# Design review: a 68-residue minibinder against phage minor structural protein GP20

Target, phage minor structural protein GP20 (possibly one domain of it): MEEIMKREFLADLGLSDEVIDKVMAEHGKTVQDTQNKLKTAKDELEAKDADLATANQTITELQKSNTDNAELQKQVEDYQTKLSEAEAQRQADRKTAYIELGLTKAGVKNSKAVSALLDLEKIAEDDKGWTGLDDQLSALKESDSYLFESESQSQPTPVITAGGNPDGAPAGEKDAWAEVAARYQ

Binder, starting design and first baseline: DDDDDDDDDTNEEKVLRKIQRYERRFNRQMRRVLRQLIRILEKNEKKGKNPKSLRKIIKKLKKFLKKI

This is the structural model for those sequences.
């Protein structure tokens, strides 16, 4: 599917530059729409975090206001434990989603394989957001570049005006591919 | 989203749907827990013990329940 969106692939099908430009613009719009939806989902998660903090504070007020009711206190503690367990699961789910999104943005070919190489305990959320993934992915790109999409790792080639690439290294194909990918950025 | 999108979806779209599914699961769990807690608080309010304090707290929790 992604190969269909490369300018060179479309040109090989005989499409005019005008049609290729329209196809490329529509593809870029679709990617932007997805990124906007992800940002909206993230903002909604953060707003819910604030609402959850307010709810937890309300439960704490309940306990402080009713210290003389041992039965109520025990029941509130039971539900507070259930709320904590649900919040812990939500945090685990958010961490998983953050990692999967980061692997996708980094061009990881096999999310399961790369996830197995991560030190998950170093990936954490703080006041400024999630930390610890980008450094690990940068290190993996240096040590295990084969785990990532090759066009992000390819060397630049001469521009098309420099002529063909008759060398034994087929860098021309990779370099043309990298040029197409850079245009989508 | 439609089944046609699953084969052509970007990995980012797959992550978005997973986030939405995780949040729906969390919302169901929280609603269940909060409804049970509110029923217990309403029972204790009707007994007359600290009714103003419980009424205020019940109102706050019901407001939160409407958000999720």
């Amino acid at each position: 599917m992604e190969e269909i969106m490369k300018r060179e692939f479309l040109a090989d099908l005989g499409l005019s530059d005008e049609v290729i430009d329209k196809v490329m613009a529509e593809h870029g719009k679709t990617v932007q729409d997805t990124q906007n939806k992800l940002k909206t989902a993230k903002d909604e998660l953060e707003a819910k975090d604030a609402d959850l903090a307010t709810a937890n504070q309300t439960i704490t007020e309940l306990q402080k206001s009713n210290t003389d009711n041992a039965e109520l206190q025990k029941q509130v503690e039971d539900y507070q434990t259930k709320l904590s367990e649900a919040e812990a699961q939500r945090q685990a789910d958010r961490k998983t989603a953050y990692i999967e999104l980061g692997l996708t943005k980094a061009g990881v070919k096999n999310s399961k394989a790369v996830s197995a190489l991560l030190d998950l305990e170093k990936i954490a959320e703080d006041d400024k957001g999630w930390t610890g993934l980008d450094d690990q992915l940068s290190a993996l790109k240096e040590s295990d570049s084969y785990l990532f999409e090759s066009e992000s790792q390819s060397q630049p080639t001469p521009v098309i005006t420099a002529g063909g690439n008759p060398d034994g290294a087929p860098a021309g194909e990779k370099d043309a591919w990298a040029e197409v990918a850079a245009r989508y950025q | 989203d439609d089944d046609d999108d699953d084969d052509d979806d970007t990995n980012e779209e797959k992550v978005l749907r997973k986030i939405q599914r995780y949040e729906r699961r969390f919302n169901r769990q929280m609603r269940r827990v909060l409804r049970q807690l509110i029923r217990i608080l309403e029972k204790n309010e009707k007994k007359g013990k600290n009714p103003k304090s419980l009424r205020k707290i019940i109102k706050k929790l019901k407001k939160f329940l409407k958000k999720i």

## The site and the starting interface

The target's site lay mostly along helices, from T34 to L62 and from S65 to T104, with E2, N66 and N69 in loops. It mixed oily residues such as L38, L45, L52, L62 and L83 with many charged ones, including K48, D51, R90, D93 and E100.

The binder met it chiefly with its second helix, running from N11 to N44. V15, F26, V33, L37 and L41 supplied oily contacts there, while K18 and R25 formed salt bridges with the target's E100 and D93. The third helix added I57, L61 and F64, and K67 paired with the target's D51.

Structures and binding outcomes alike came from a prediction model; none was measured in a laboratory. Each candidate below was compared with the baseline, meaning the best design so far.

## F26K

The first candidate changed F26, in the middle of helix 2. Its aromatic ring lay against the target's K48, L52, A86 and R90. The F26K variant, set against the baseline, was predicted to be a weaker binder of the target, so the starting design remained the baseline. The model did not settle on a reliable placement for the variant, so its new contacts cannot be read. A likely reason is charge: lysine brought a positive group to a spot that already held the target's K48 and R90.

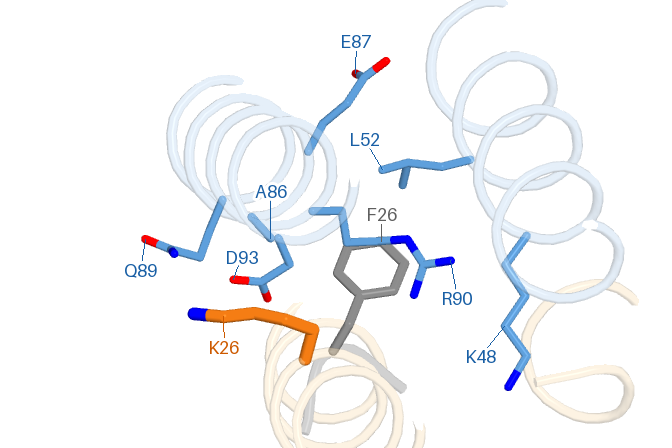
F26K in close-up, with the old side chain gray, the new one orange and target residues blue, including K48, L52, A86 and R90. Each close-up shows one of several predicted models, with close polar atoms joined by dashes; the text goes by what most predictions agree on, which may be fewer bonds.

## Q29N, L37I and K49D

This candidate carried three mutations. Q29, on helix 2, lightly brushed the target's A86; L37, further along, sat against I59 and Y79; K49, in the loop after the helix, made slight contact with D68 and N69. Q29N, L37I and K49D together, when compared with the baseline, produced looser predicted binding, and the baseline was unchanged. Again the complex was not placed with confidence. K49D may have hurt by putting an acid near the target's D68, but the three mutations were never separated, so none can be blamed.

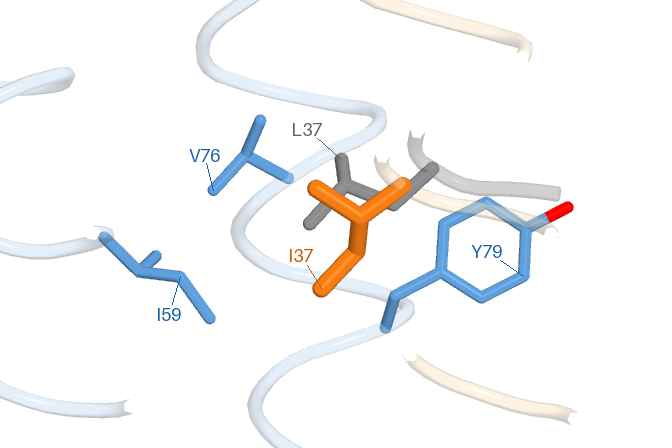
L37I in close-up, with the target's I59, V76 and Y79.

## E12D, E13F and F26P

Two of these mutations fell near the start of helix 2. E12 lay against the target's L38, L101 and T104, and E13 hydrogen-bonded to T34. The third replaced F26, with its contacts to K48, L52, A86 and R90. Introduced into the binder, E12D, E13F and F26P gave a predicted affinity that was compromised, and the baseline stood. No dependable interface was available to compare. Proline tends to disrupt a helix, which makes F26P a suspect, though the bundle leaves the shares of E12D and E13F unknown.

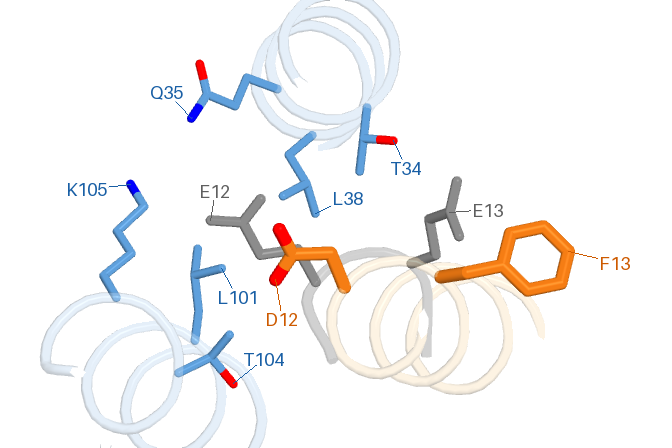
E12D and E13F laid onto the earlier design's pose, with the target's T34, Q35, L38, L101, T104 and K105.

## L41K

L41, toward the end of helix 2, rested on the target's L62. In the model, L41K rendered the binder less sticky toward the target, and the mutation was not kept. The variant's pose was too uncertain to show what lysine touched. The plausible explanation is polarity: a charged side chain is a poor partner for a leucine that had been meeting another leucine.

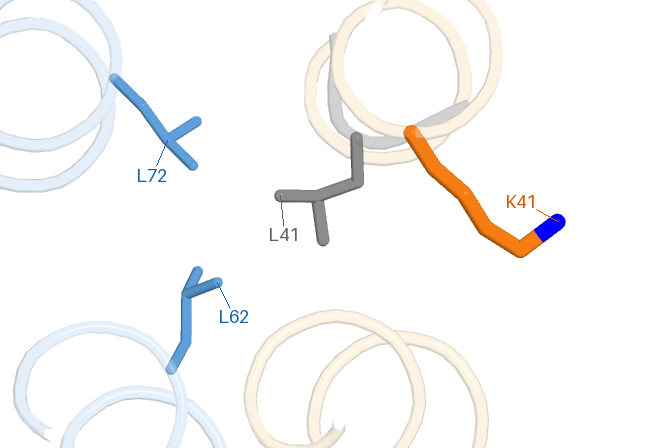
L41K laid onto the earlier design's pose, with the target's L62 and L72.

## L54V

L54, near the start of helix 3, made only light contact with the target's L62, N66 and L72. The L54V variant, set against the baseline, was predicted to be a weaker binder of the target, so the starting design still led. The model gave no trustworthy contacts for V54. Valine is oily too, but smaller, and may have filled the space less well; the missing contacts leave that untested.

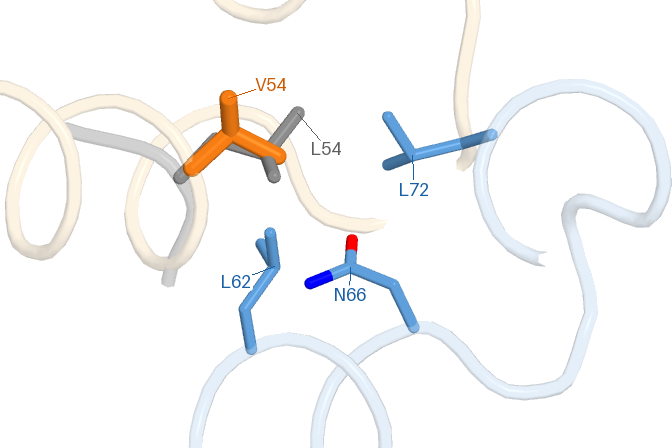
L54V in close-up, with the target's L62, N66 and L72.

## L54F, F64I and K67E

All three mutations sat on helix 3. L54 again touched L62, N66 and L72 lightly; F64 rested on D51, L52 and A55; K67 formed a salt bridge with D51. L54F, F64I and K67E, when compared with the baseline, produced roughly equivalent predicted binding, and the baseline was not replaced.

F54 made fuller contact with the same three target residues, but I64 kept only D51, and E67 placed a negative charge near that aspartate. The pose also shifted: Q36 gained a hydrogen bond to K82 and K49 a salt bridge with D68, while F26 lost L52. Gains and losses may have offset one another, but the bundle does not show how much each mattered.

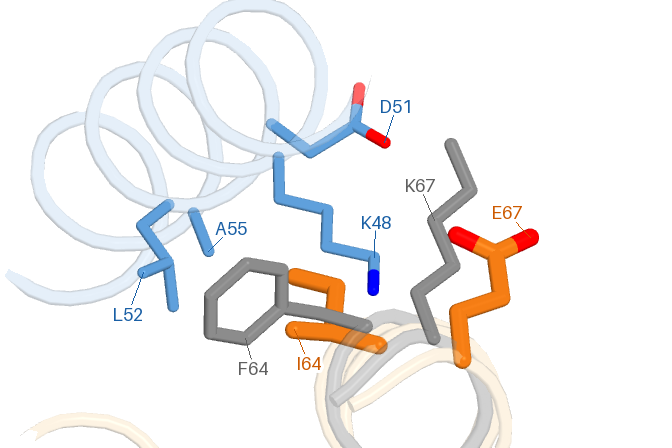
F64I and K67E, with the old binder laid onto the new pose, beside the target's K48, D51, L52 and A55.

## E23I

E23, on helix 2, contacted the target's L45 and formed salt bridges with K48 and R90. Introduced into the binder, E23I gave a predicted affinity that was greatly improved, and it became the new baseline.

I23 gave up both salt bridges and settled against A41, E44 and L45. Nearby, I19 also reached A41, and R25 reached Q89; on helix 3, K60 lost T58 and F64 lost L52. The likely reason is that an oily side chain suited A41 and L45 better than a charged one, by enough to outweigh the lost ion pairs.

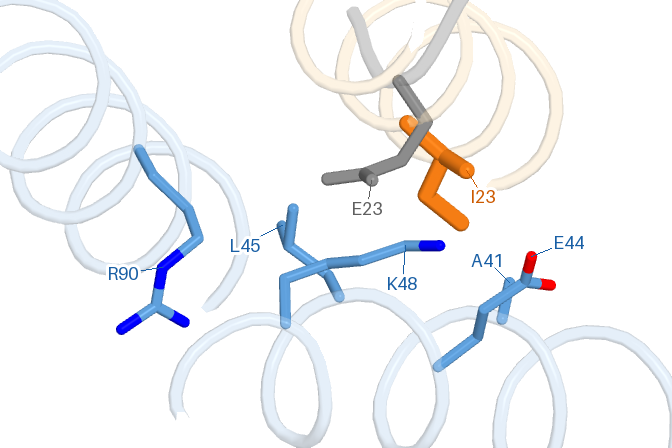
E23I in close-up, with the target's A41, E44, L45, K48 and R90.

## V15A

In the E23I baseline, V15 near the start of helix 2 lay against the target's E100 and L101. In the model, V15A rendered the binder far less sticky toward the target, and the baseline kept its valine. A15 lost both contacts and only grazed L38. Alanine's smaller side chain probably left too little oily surface to cover this part of the site.

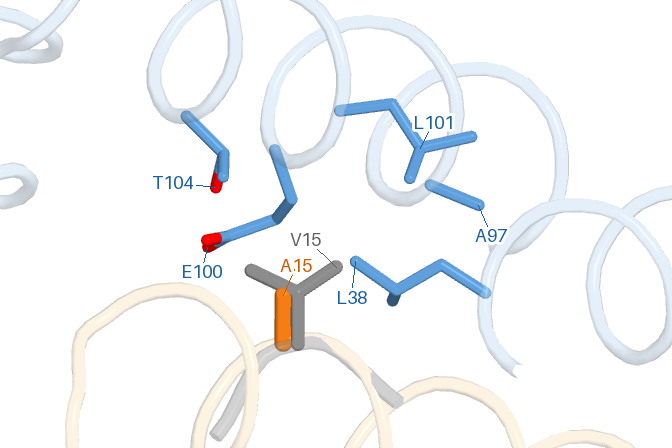
V15A in close-up, with the target's L38, A97, E100, L101 and T104.

## L16G

The neighboring residue, L16, covered the target's K37 and L38. The L16G variant, set against the baseline, was predicted to be a far weaker binder of the target, and it was dropped. G16 had only faint contact with L38 and A41. E13 regained a hydrogen bond to T34 and Y22 reached T96, but N11 lost T104. Glycine has no side chain to cover K37 and L38, and it also tends to loosen a helix; either could account for the loss.

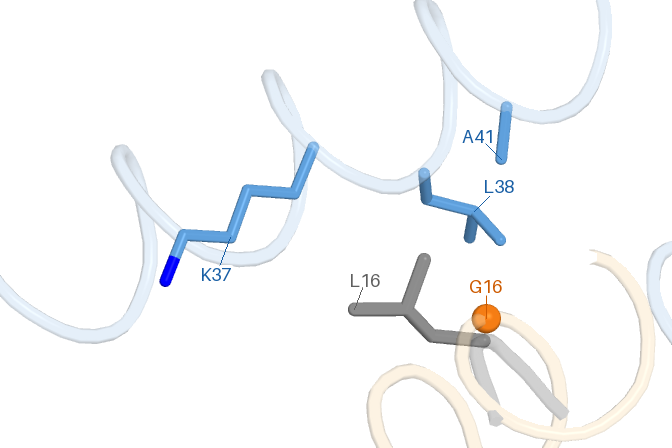
L16G in close-up, with the target's K37, L38 and A41.

## V33I

V33, in the middle of helix 2, touched the target's Y79, K82 and L83. V33I, when compared with the baseline, produced tighter predicted binding, and it joined E23I in the new baseline. I33 met the same three residues, while Q29 lost its contact with A86. Isoleucine is slightly larger than valine and equally oily, so a fuller fit against Y79 and L83 is a reasonable inference.

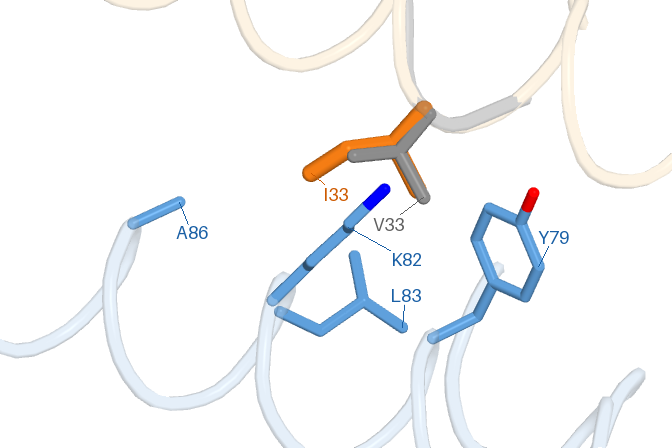
V33I in close-up, with the target's Y79, K82, L83 and A86.

## L16E, M30L and F64L

This candidate combined two helix 2 mutations with one on helix 3. L16 covered K37 and L38, M30 touched D51, L52 and L83, and F64 lay against D51, T54 and A55. Introduced into the binder, L16E, M30L and F64L gave a predicted affinity that was improved, and all three were carried forward.

E16 and L64 kept the target contacts of the residues they replaced, whereas L30 held D51, A55 and L83 only loosely. L41 gained L72, I57 gained T58, and K67 regained its salt bridge with D51. An acid beside the target's K37 is a favorable match of charge, but the credit belongs to the set, since no mutation was tested alone.

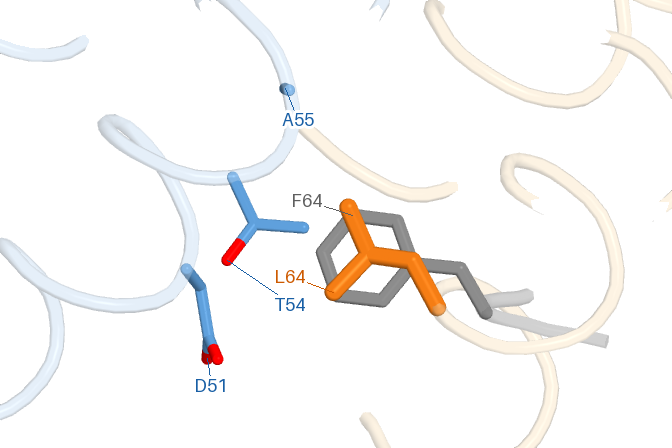
F64L in close-up, with the target's D51, T54 and A55.

## N44Q

N44, at the end of helix 2, hydrogen-bonded to the target's N69. In the model, N44Q left the binder about as sticky toward the target as before, and the baseline kept asparagine. Q44 made the same hydrogen bond. The two side chains share an amide group and differ only in length, which fits the lack of change.

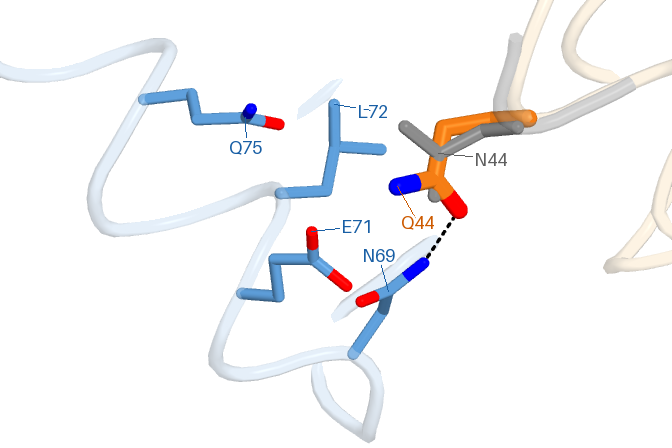
N44Q in close-up, with the target's N69, E71, L72 and Q75.

## L54N

L54 was still in light contact with L62, N66 and L72. The L54N variant, set against the baseline, was predicted to be a weaker binder of the target, and it was set aside. N54 gained a hydrogen bond to N66, but N50 lost its own bond to that residue and I57 lost T58. A polar side chain probably suited the neighboring leucines poorly, and the new hydrogen bond did not make up for it.

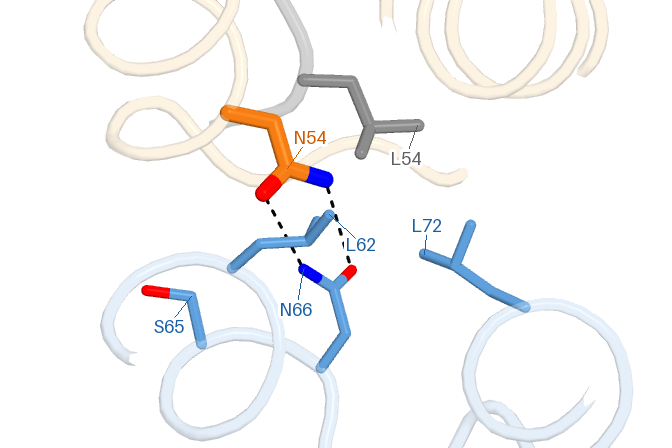
L54N in close-up, with the target's L62, S65, N66 and L72.

## L61T

L61, on helix 3, rested on the target's T58. L61T, when compared with the baseline, produced far looser predicted binding, so leucine stayed. T61 had no lasting contact with the target. N44 gained L72, but K18 lost its packing against E100, L41 lost L72, and S53 lost its hydrogen bond to S65. Threonine is smaller and more polar than leucine, which may explain the lost contact with T58, though hardly the full size of the drop.

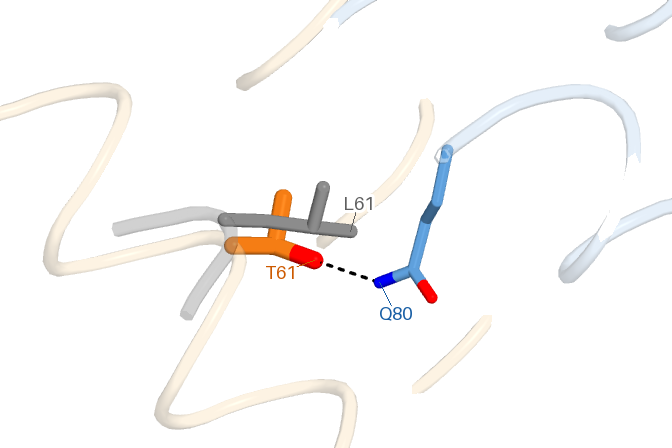
L61T, with the old binder laid onto the new pose, beside the target's Q80.

## Q20R

Q20, on helix 2, just grazed the target's A41. Introduced into the binder, Q20R gave a predicted affinity that was essentially conserved, and the mutation was not adopted. R20 made fuller contact with A41 and formed a salt bridge with E44. Those contacts would suggest a gain, and nothing in the model explains why none appeared.

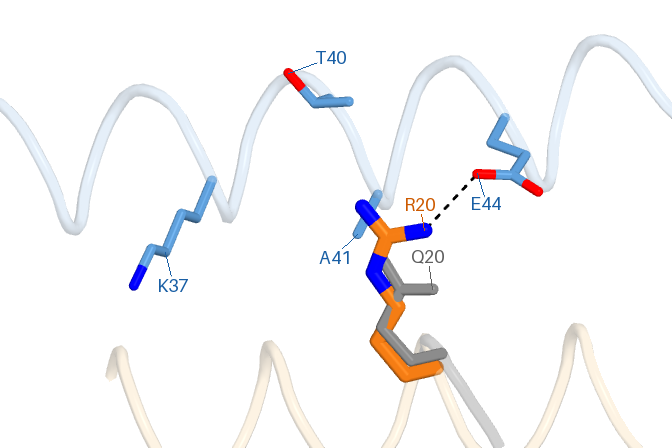
Q20R in close-up, with the target's K37, T40, A41 and E44.

## The final design

The best design overall carried E23I, V33I, L16E, M30L and F64L, and was predicted to bind far more strongly than the starting design. Its modelled interface was confident.

Final binder sequence: DDDDDDDDDTNEEKVERKIQRYIRRFNRQLRRILRQLIRILEKNEKKGKNPKSLRKIIKKLKKLLKKI

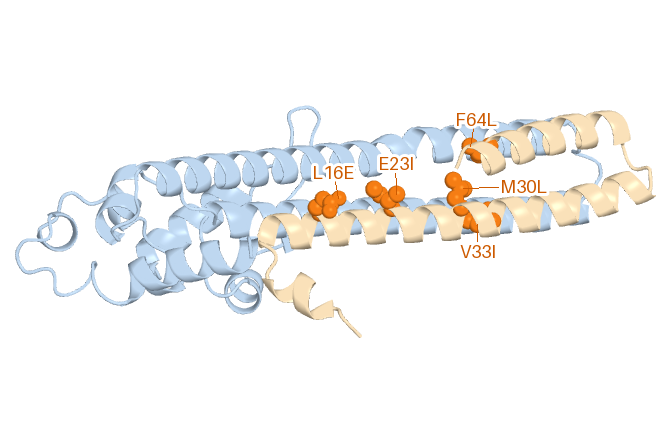
The whole final complex, with the target pale blue, the binder pale orange and the side chains that differ from the start shown as orange spheres.

## What this target wants from a binder

The predictions favor a helix with an oily face, held in place by a few well-matched charges. Position 23 gave the clearest lesson: isoleucine against the target's A41 and L45 was preferred to a glutamate with two salt bridges. Position 33 favored isoleucine over valine beside Y79, K82 and L83, and position 15 needed more bulk than alanine near E100 and L101.

Position 26 is best left aromatic: lysine alone was predicted to be worse, as was a bundle containing proline. Position 41 should stay oily to meet L62 and L72. At position 61, leucine was strongly preferred to threonine. Position 54 favored leucine over valine or asparagine; phenylalanine was tolerated there, but only as part of a bundle.

Position 16 needs a side chain that covers K37 and L38. Glycine failed in the model, while glutamate was accepted alongside M30L and F64L, so its own contribution remains open. At position 44, either amide can serve N69.

Among the charges, K18 with E100, R25 with D93 and K67 with D51 all appear in the final model, though none was tested alone. What to avoid is lysine in the oily contacts at 26 and 41, and small or polar replacements at 15, 54 and 61. A new salt bridge is not a sure gain either, as Q20R showed.